Scientist: The target is a nonstructural protein from an unclassified Microvirus, possibly just one domain of it, and the binder is a nanobody, numbered sequentially along its chain.

Target: MTKYLYAIHDKLAGIYSAPFALNPKTAQRTFDFMAKERNEQDCKDQRIVYLGMYDDETGTIVMTDTITEVYDLEKEWGRKHEN

Starting nanobody: QVQLVESGGGLVQAGGSLRLSCAASGSISKFPLMGWYRQAPGKQRELVAVIDSDDFTLYADSVEGRSTISSDNAKNTVYLQLSSLKPEDTAVYYCNAIVPSKTNKRKKDKYWGQGTQVTVSS

In silico complex, binder last:
Amino acid sequence: MTKYLYAIHDKLAGIYSAPFALNPKTAQRTFDFMAKERNEQDCKDQRIVYLGMYDDETGTIVMTDTITEVYDLEKEWGRKHEN
Amino acid sequence: QVQLVESGGGLVQAGGSLRLSCAASGSISKFPLMGWYRQAPGKQRELVAVIDSDDFTLYADSVEGRSTISSDNAKNTVYLQLSSLKPEDTAVYYCNAIVPSKTNKRKKDKYWGQGTQVTVSS
Repeated sequence: MTKYLYAIHDKLAGIYSAPFALNPKTAQRTFDFMAKERNEQDCKDQRIVYLGMYDDETGTIVMTDTITEVYDLEKEWGRKHEN
Repeated sequence: QVQLVESGGGLVQAGGSLRLSCAASGSISKFPLMGWYRQAPGKQRELVAVIDSDDFTLYADSVEGRSTISSDNAKNTVYLQLSSLKPEDTAVYYCNAIVPSKTNKRKKDKYWGQGTQVTVSS
């Protein structure tokens, strides 16, 4: 099965988290949970990026040519915490 | 061993639409992942969208809601429908495919097309 590799990029610190692989069917649910669990300041600094594909049957990774933002935690924190 | 040929680019006015096609040929059966990237002059190539063999998709935030990637497995073709086009979408669009290696099942090879130019006028 093809899974997608992601990382949290902290734009203030300039650091990427350890990569994590998700099933694309449920990845959005995981991202939404991350946005809910994070405080406002972390969400302002952080985004989720796509790194590449992971084949969980062969253990192979193919990295994308460029890191791509696929979830903006700042925008989603604002949406989920509307006043 | 695998050749990818993009088509469908051209000049279009802002707000318009284009459908890009990527036809794959060679000794292939099914792609674990295919995708579209784009490169504007003076910029790094960036991901637009990918589609896997189960038709699950991922889009860059910059094009979400304005693009649709799809596949026709019978024709070994992947499409990128672009809509609500903006001048900043002007770029060469490249097709990409990930193919299992014939000599090593734990390896995947990456193939690129030649690109098709999309120009969006204001």

Where does it sit?

Colleague: Across the target's strands, on a patch including Y4, Y6, Y50, M53, V62 and V70, with D55 and the loop residues P24, K25 and D65 around it. Nothing here is measured in a lab: structures are predicted, and each effect is judged from the modelled interface. Every round is compared with the current lead, initially the starting nanobody.

Scientist: Is this binder improved by P32->D, in CDR1?

Colleague: It appears so, and this becomes the current lead. Like proline, aspartate rests against the target's M53, while the binder's K108 loses touch with that methionine. The new charge lies near the target's D55, which should repel it, so the contacts don't explain the predicted gain.

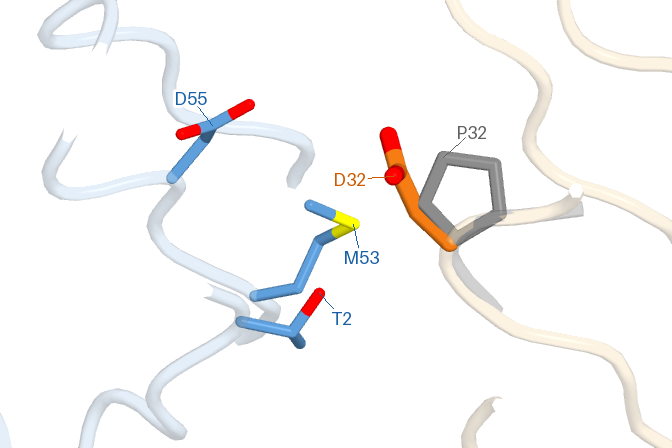
P32->D beside target T2, M53 and D55, with the old side chain gray, the new one orange and target residues blue. In every panel, a dashed line is a polar contact in that particular model; the text follows the consensus of the predictions, so the two can differ.

Scientist: Which way does D32->N/L33->R/K108->S shift affinity?

Colleague: Sharply downward in the prediction, with no reliable placement of the binder. In the lead, L33 lies against the target's Y4 and M53, and K108 in CDR3 forms a salt bridge with its D55. Burying arginine or losing that bridge could each be costly, but their effects can't be separated.

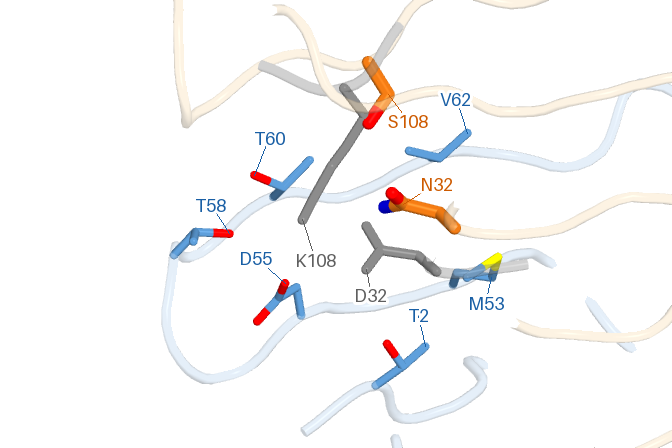
K108->S and D32->N with target T2, M53, D55, T58, T60 and V62.

Scientist: If the current lead acquires L58->Y, in CDR2, where does binding move?

Colleague: Far downward, most likely; the model cannot settle on a docking. Leucine nestles among the target's Y4, Y6, Y50 and V70, a hollow probably too tight for a rigid ring with a hydroxyl.

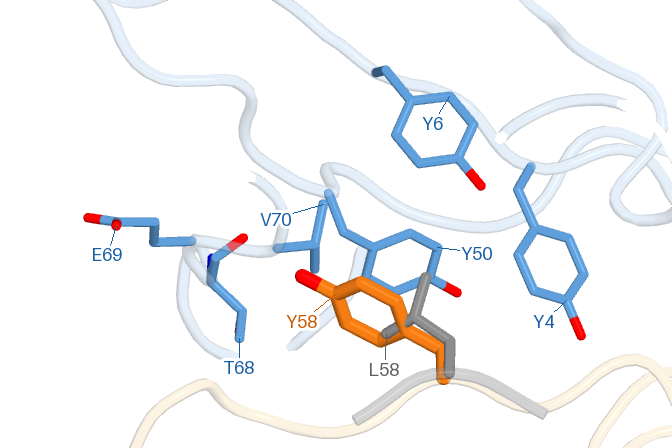
L58->Y laid onto the earlier design's pose, among target Y4, Y6, Y50, T68, E69 and V70.

Scientist: Can you tell me whether D32->Y improves or worsens binding?

Colleague: It worsens predicted binding. Tyrosine keeps the contact with the target's M53 and removes the like charge near D55, but adds no partner. Its bulk may suit this spot poorly.

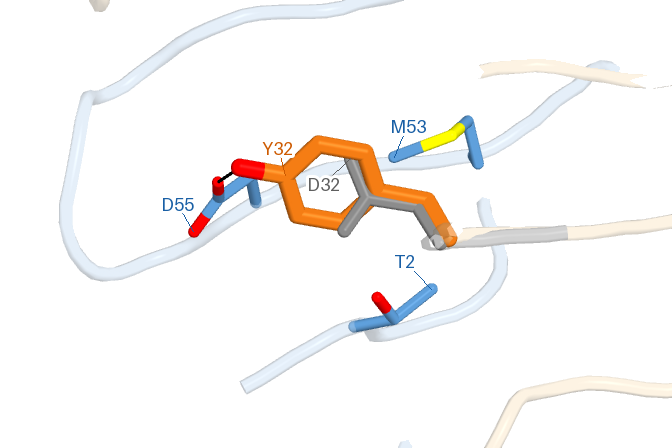
D32->Y near target T2, M53 and D55.

Scientist: Could T57->P, in CDR2, boost affinity?

Colleague: Yes, it likely does, and it joins the current lead. Threonine has no lasting contact, and proline only grazes the target's Y4. The binder's D52 now hydrogen bonds to Y4 through backbone, so proline may help by holding the loop in a favorable shape.

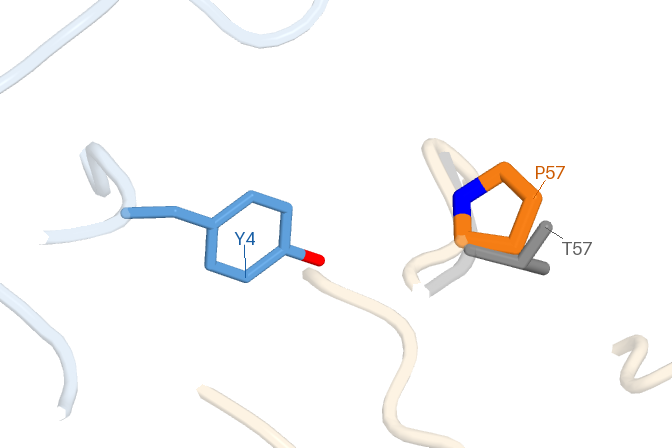
T57->P beside target Y4.

Scientist: Is the V50->F variant likely to gain or lose affinity?

Colleague: Likely to lose it. Valine in CDR2 touches the target's Y4, and phenylalanine reaches its Y50 as well. However, the binder's D52 leaves the target's T2 and reverts to its earlier bond with Y4, suggesting that the ring displaces its neighbors.

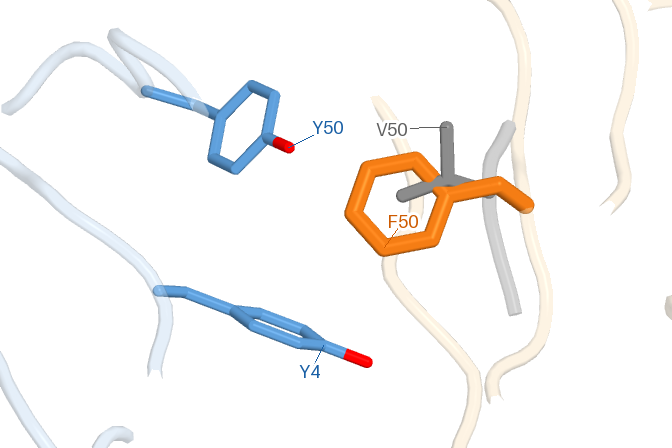
V50->F with target Y4 and Y50.

Scientist: Is the binder improved by R106->S, in CDR3?

Colleague: It appears not; predicted binding is about the same, so the lead stands. Both residues make a backbone hydrogen bond to the target's T60, which presumably doesn't depend on arginine's side chain.

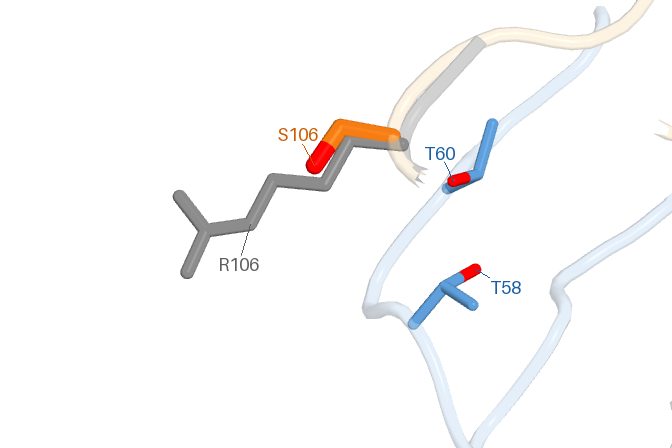
R106->S near target T58 and T60.

Scientist: In which direction does D32->N alone shift affinity?

Colleague: Neither; affinity is likely unchanged. Asparagine stays against the target's M53, sheds the charge near D55 and adds a backbone hydrogen bond to T2. Charge therefore seems unimportant here, and the earlier triple substitution probably suffered from L33->R, K108->S or the combination.

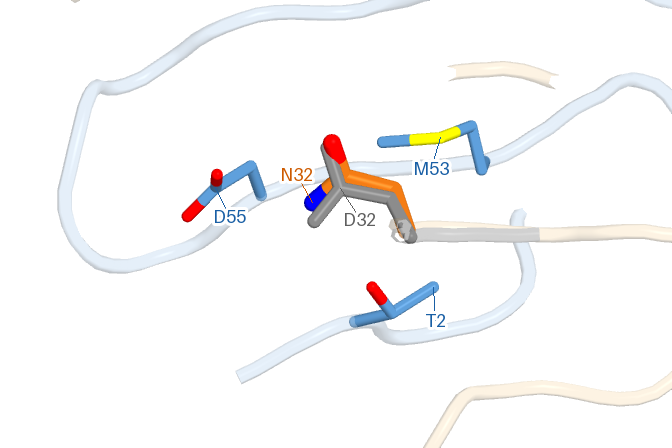
D32->N beside target T2, M53 and D55.

Scientist: Suppose the current lead acquires L33->I. Where does binding go?

Colleague: Probably nowhere. Isoleucine preserves the hydrophobic contacts with the target's Y4 and M53 and picks up T2, which the binder's D52 lets go. Either aliphatic shape seems to fit.

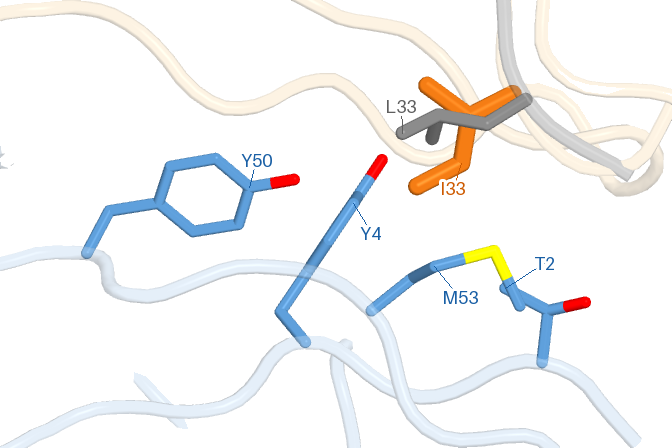
L33->I among target T2, Y4, Y50 and M53.

Scientist: Does D32->W improve or worsen binding?

Colleague: It greatly worsens predicted binding. Tryptophan hydrogen bonds to the target's T2 and spreads beyond M53 to Y54, D55 and V62. Meanwhile the binder's L33 and V50 both come away from the target's Y4. The large ring seems to win its contacts by prying apart more valuable ones.

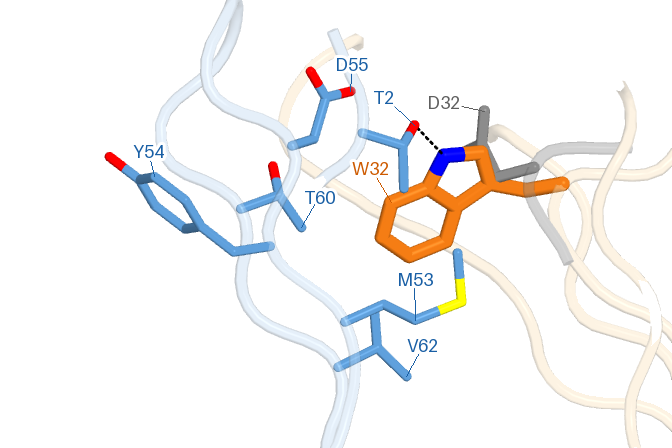
D32->W with target T2, M53, Y54, D55, T60 and V62.

Scientist: Could F56->Y, in CDR2, strengthen binding?

Colleague: No, binding likely stays level. Either ring leans on the target's P24 and K25, and the backbone hydrogen bond to Y4 persists. A salt bridge appears between the binder's R45 and the target's D65, without evident benefit.

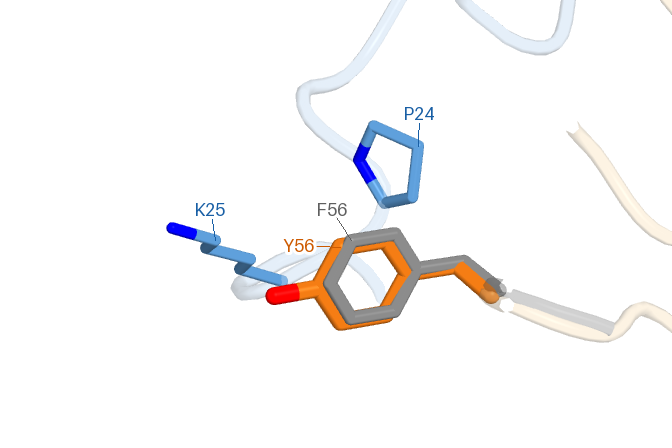
F56->Y beside target P24 and K25.

Scientist: Would D32->S/L33->P/Y59->S gain or lose affinity?

Colleague: It is likely to lose affinity. Serine 32 leaves the target's M53, proline 33 keeps M53 but loses Y4, and serine 59 brushes only V70 where tyrosine also brushed E69. In CDR3, I98 and R106 lose their holds on the target's M53 and T60. Thinner hydrophobic packing is a plausible cause, though no single substitution can be blamed.

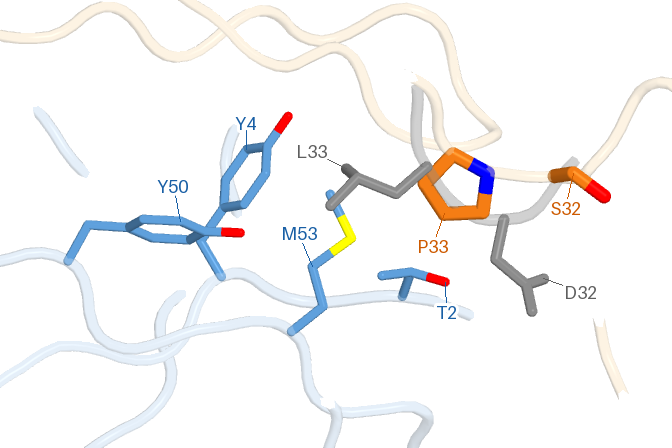
L33->P and D32->S with target T2, Y4, Y50 and M53.

Scientist: Is the binder improved by F56->N?

Colleague: It appears so in the model, and this is now the current lead. Asparagine retains the backbone bond to the target's Y4 and the contact with P24, but hydrogen bonds to K25 where the ring merely leaned on it. A compact polar partner may suit that lysine better than either aromatic.

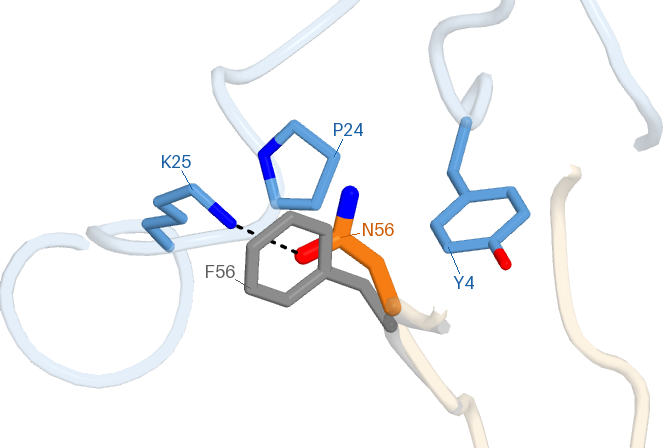
F56->N with target Y4, P24 and K25.

Scientist: Which way does K108->R move affinity?

Colleague: Likely neither way. Arginine preserves the salt bridge to the target's D55 and the contacts with T60 and V62. The binder's D32 no longer sits close to D55, but either long, positive side chain seems to serve equally.

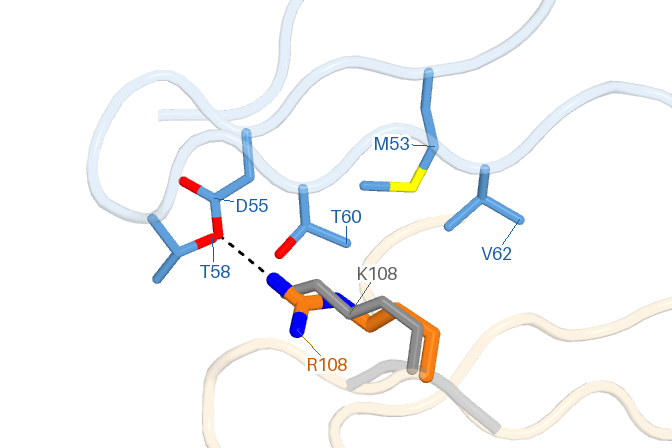
K108->R among target M53, D55, T58, T60 and V62.

Scientist: And if the current lead acquires K110->G, in CDR3?

Colleague: Binding most likely stays flat. Glycine gives up a salt bridge to the target's D65 and a hydrogen bond to the M63 backbone. The binder's framework Y37 and W112 also leave D65, while Q44 meets the target's T66. Perhaps water competes for these polar contacts, leaving them worth little.

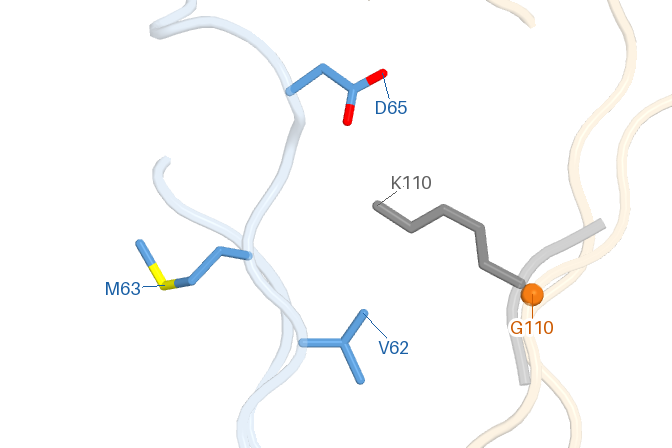
K110->G near target V62, M63 and D65.

Scientist: Does its neighbor's substitution, D109->Y, help or hurt?

Colleague: Neither; it looks neutral in the prediction. Neither residue engages the target, and a new contact between the binder's R106 and the target's T58 makes no apparent difference.

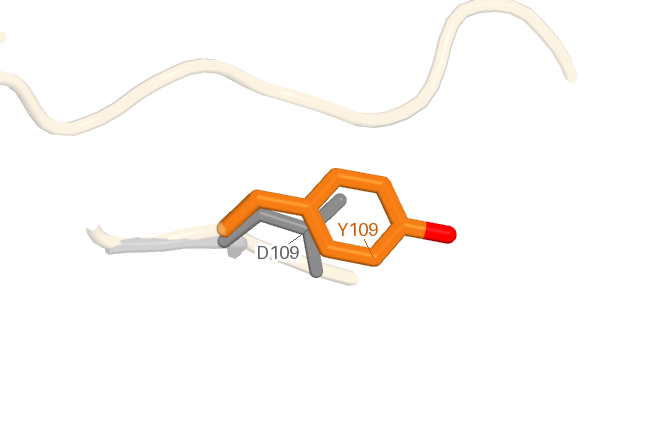
D109->Y, with no target residue close enough to draw.

Scientist: Could F31->I, in CDR1, raise affinity?

Colleague: No, it likely stays level, and the lead is unchanged. This position makes no consistent contact with the target before or after.

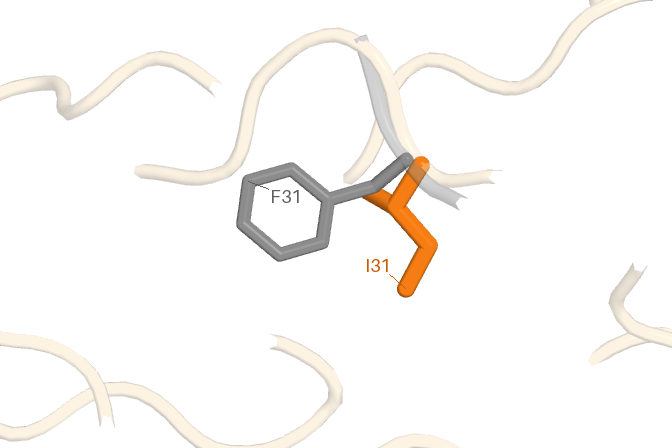
F31->I, with no target residue near enough to show.

Scientist: Is R106->Q/K107->T/K108->W likely to gain or lose affinity?

Colleague: Likely to lose it. Glutamine 106 touches the target's T60 without the backbone bond, and threonine 107 drops a faint contact there. Tryptophan 108 lies along T60, I61 and V62 but cannot form the salt bridge to D55. That loss is a reasonable suspect, although all these CDR3 positions change together.

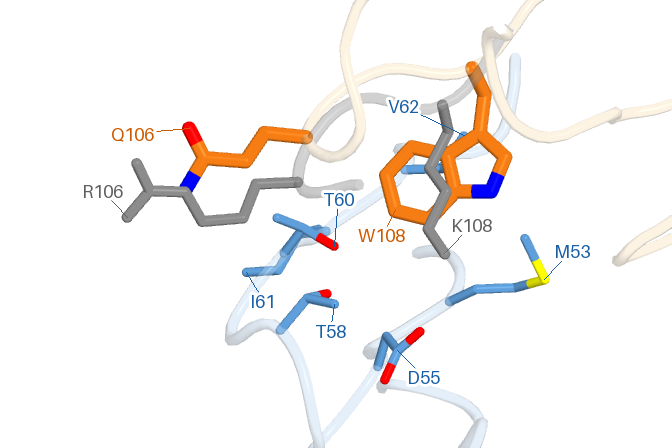
K108->W and R106->Q with target M53, D55, T58, T60, I61 and V62.

Scientist: Is the binder improved by F31->I/D52->T/N104->D?

Colleague: It appears so, and all three are carried forward. Positions 31 and 104 stay clear of the target. Threonine 52 keeps the contact with the target's T2 and rests against Y4 in place of the backbone hydrogen bond, so its methyl group may suit that ring. F31->I alone looks neutral, but nothing separates D52->T from N104->D.

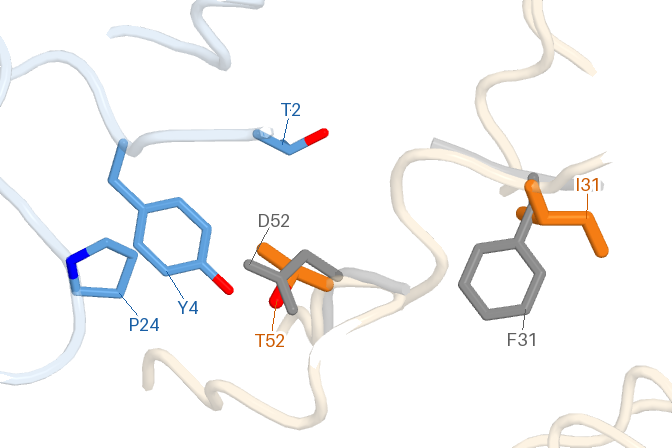
D52->T and F31->I with target T2, Y4 and P24.

Scientist: Which design comes out best overall?

Colleague: That one, carrying F31->I/P32->D/D52->T/F56->N/T57->P/N104->D. It is predicted to bind far better than the start, with a confidently modelled interface.

Final nanobody: QVQLVESGGGLVQAGGSLRLSCAASGSISKIDLMGWYRQAPGKQRELVAVITSDDNPLYADSVEGRSTISSDNAKNTVYLQLSSLKPEDTAVYYCNAIVPSKTDKRKKDKYWGQGTQVTVSS

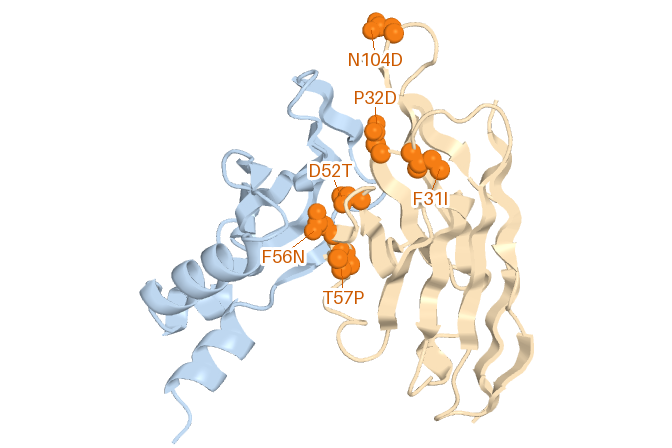
The whole final complex, with the target pale blue, the binder pale orange and side chains that differ from the start as orange spheres.

Scientist: So what does this target want from a binder?

Colleague: The predictions favor modest aliphatic side chains over its hydrophobic patch: leucine at binder position 58 among the target's tyrosines, valine at 50 against Y4, and leucine or isoleucine at 33 against Y4 and M53. The binder's L47 and I98 extend that surface, though neither is varied.

Around it, they favor aspartate or asparagine at 32, asparagine at 56 facing the target's K25, proline at 57 and possibly threonine at 52. Lysine or arginine at 108 pairs with the target's D55, and dropping that charge accompanies losses, though only in combinations. Binder positions 31, 106, 109 and 110 tolerate the single substitutions tried.

The main thing to avoid is an aromatic ring at 32, 50 or 58, where predicted binding falls even when the ring touches more of the target.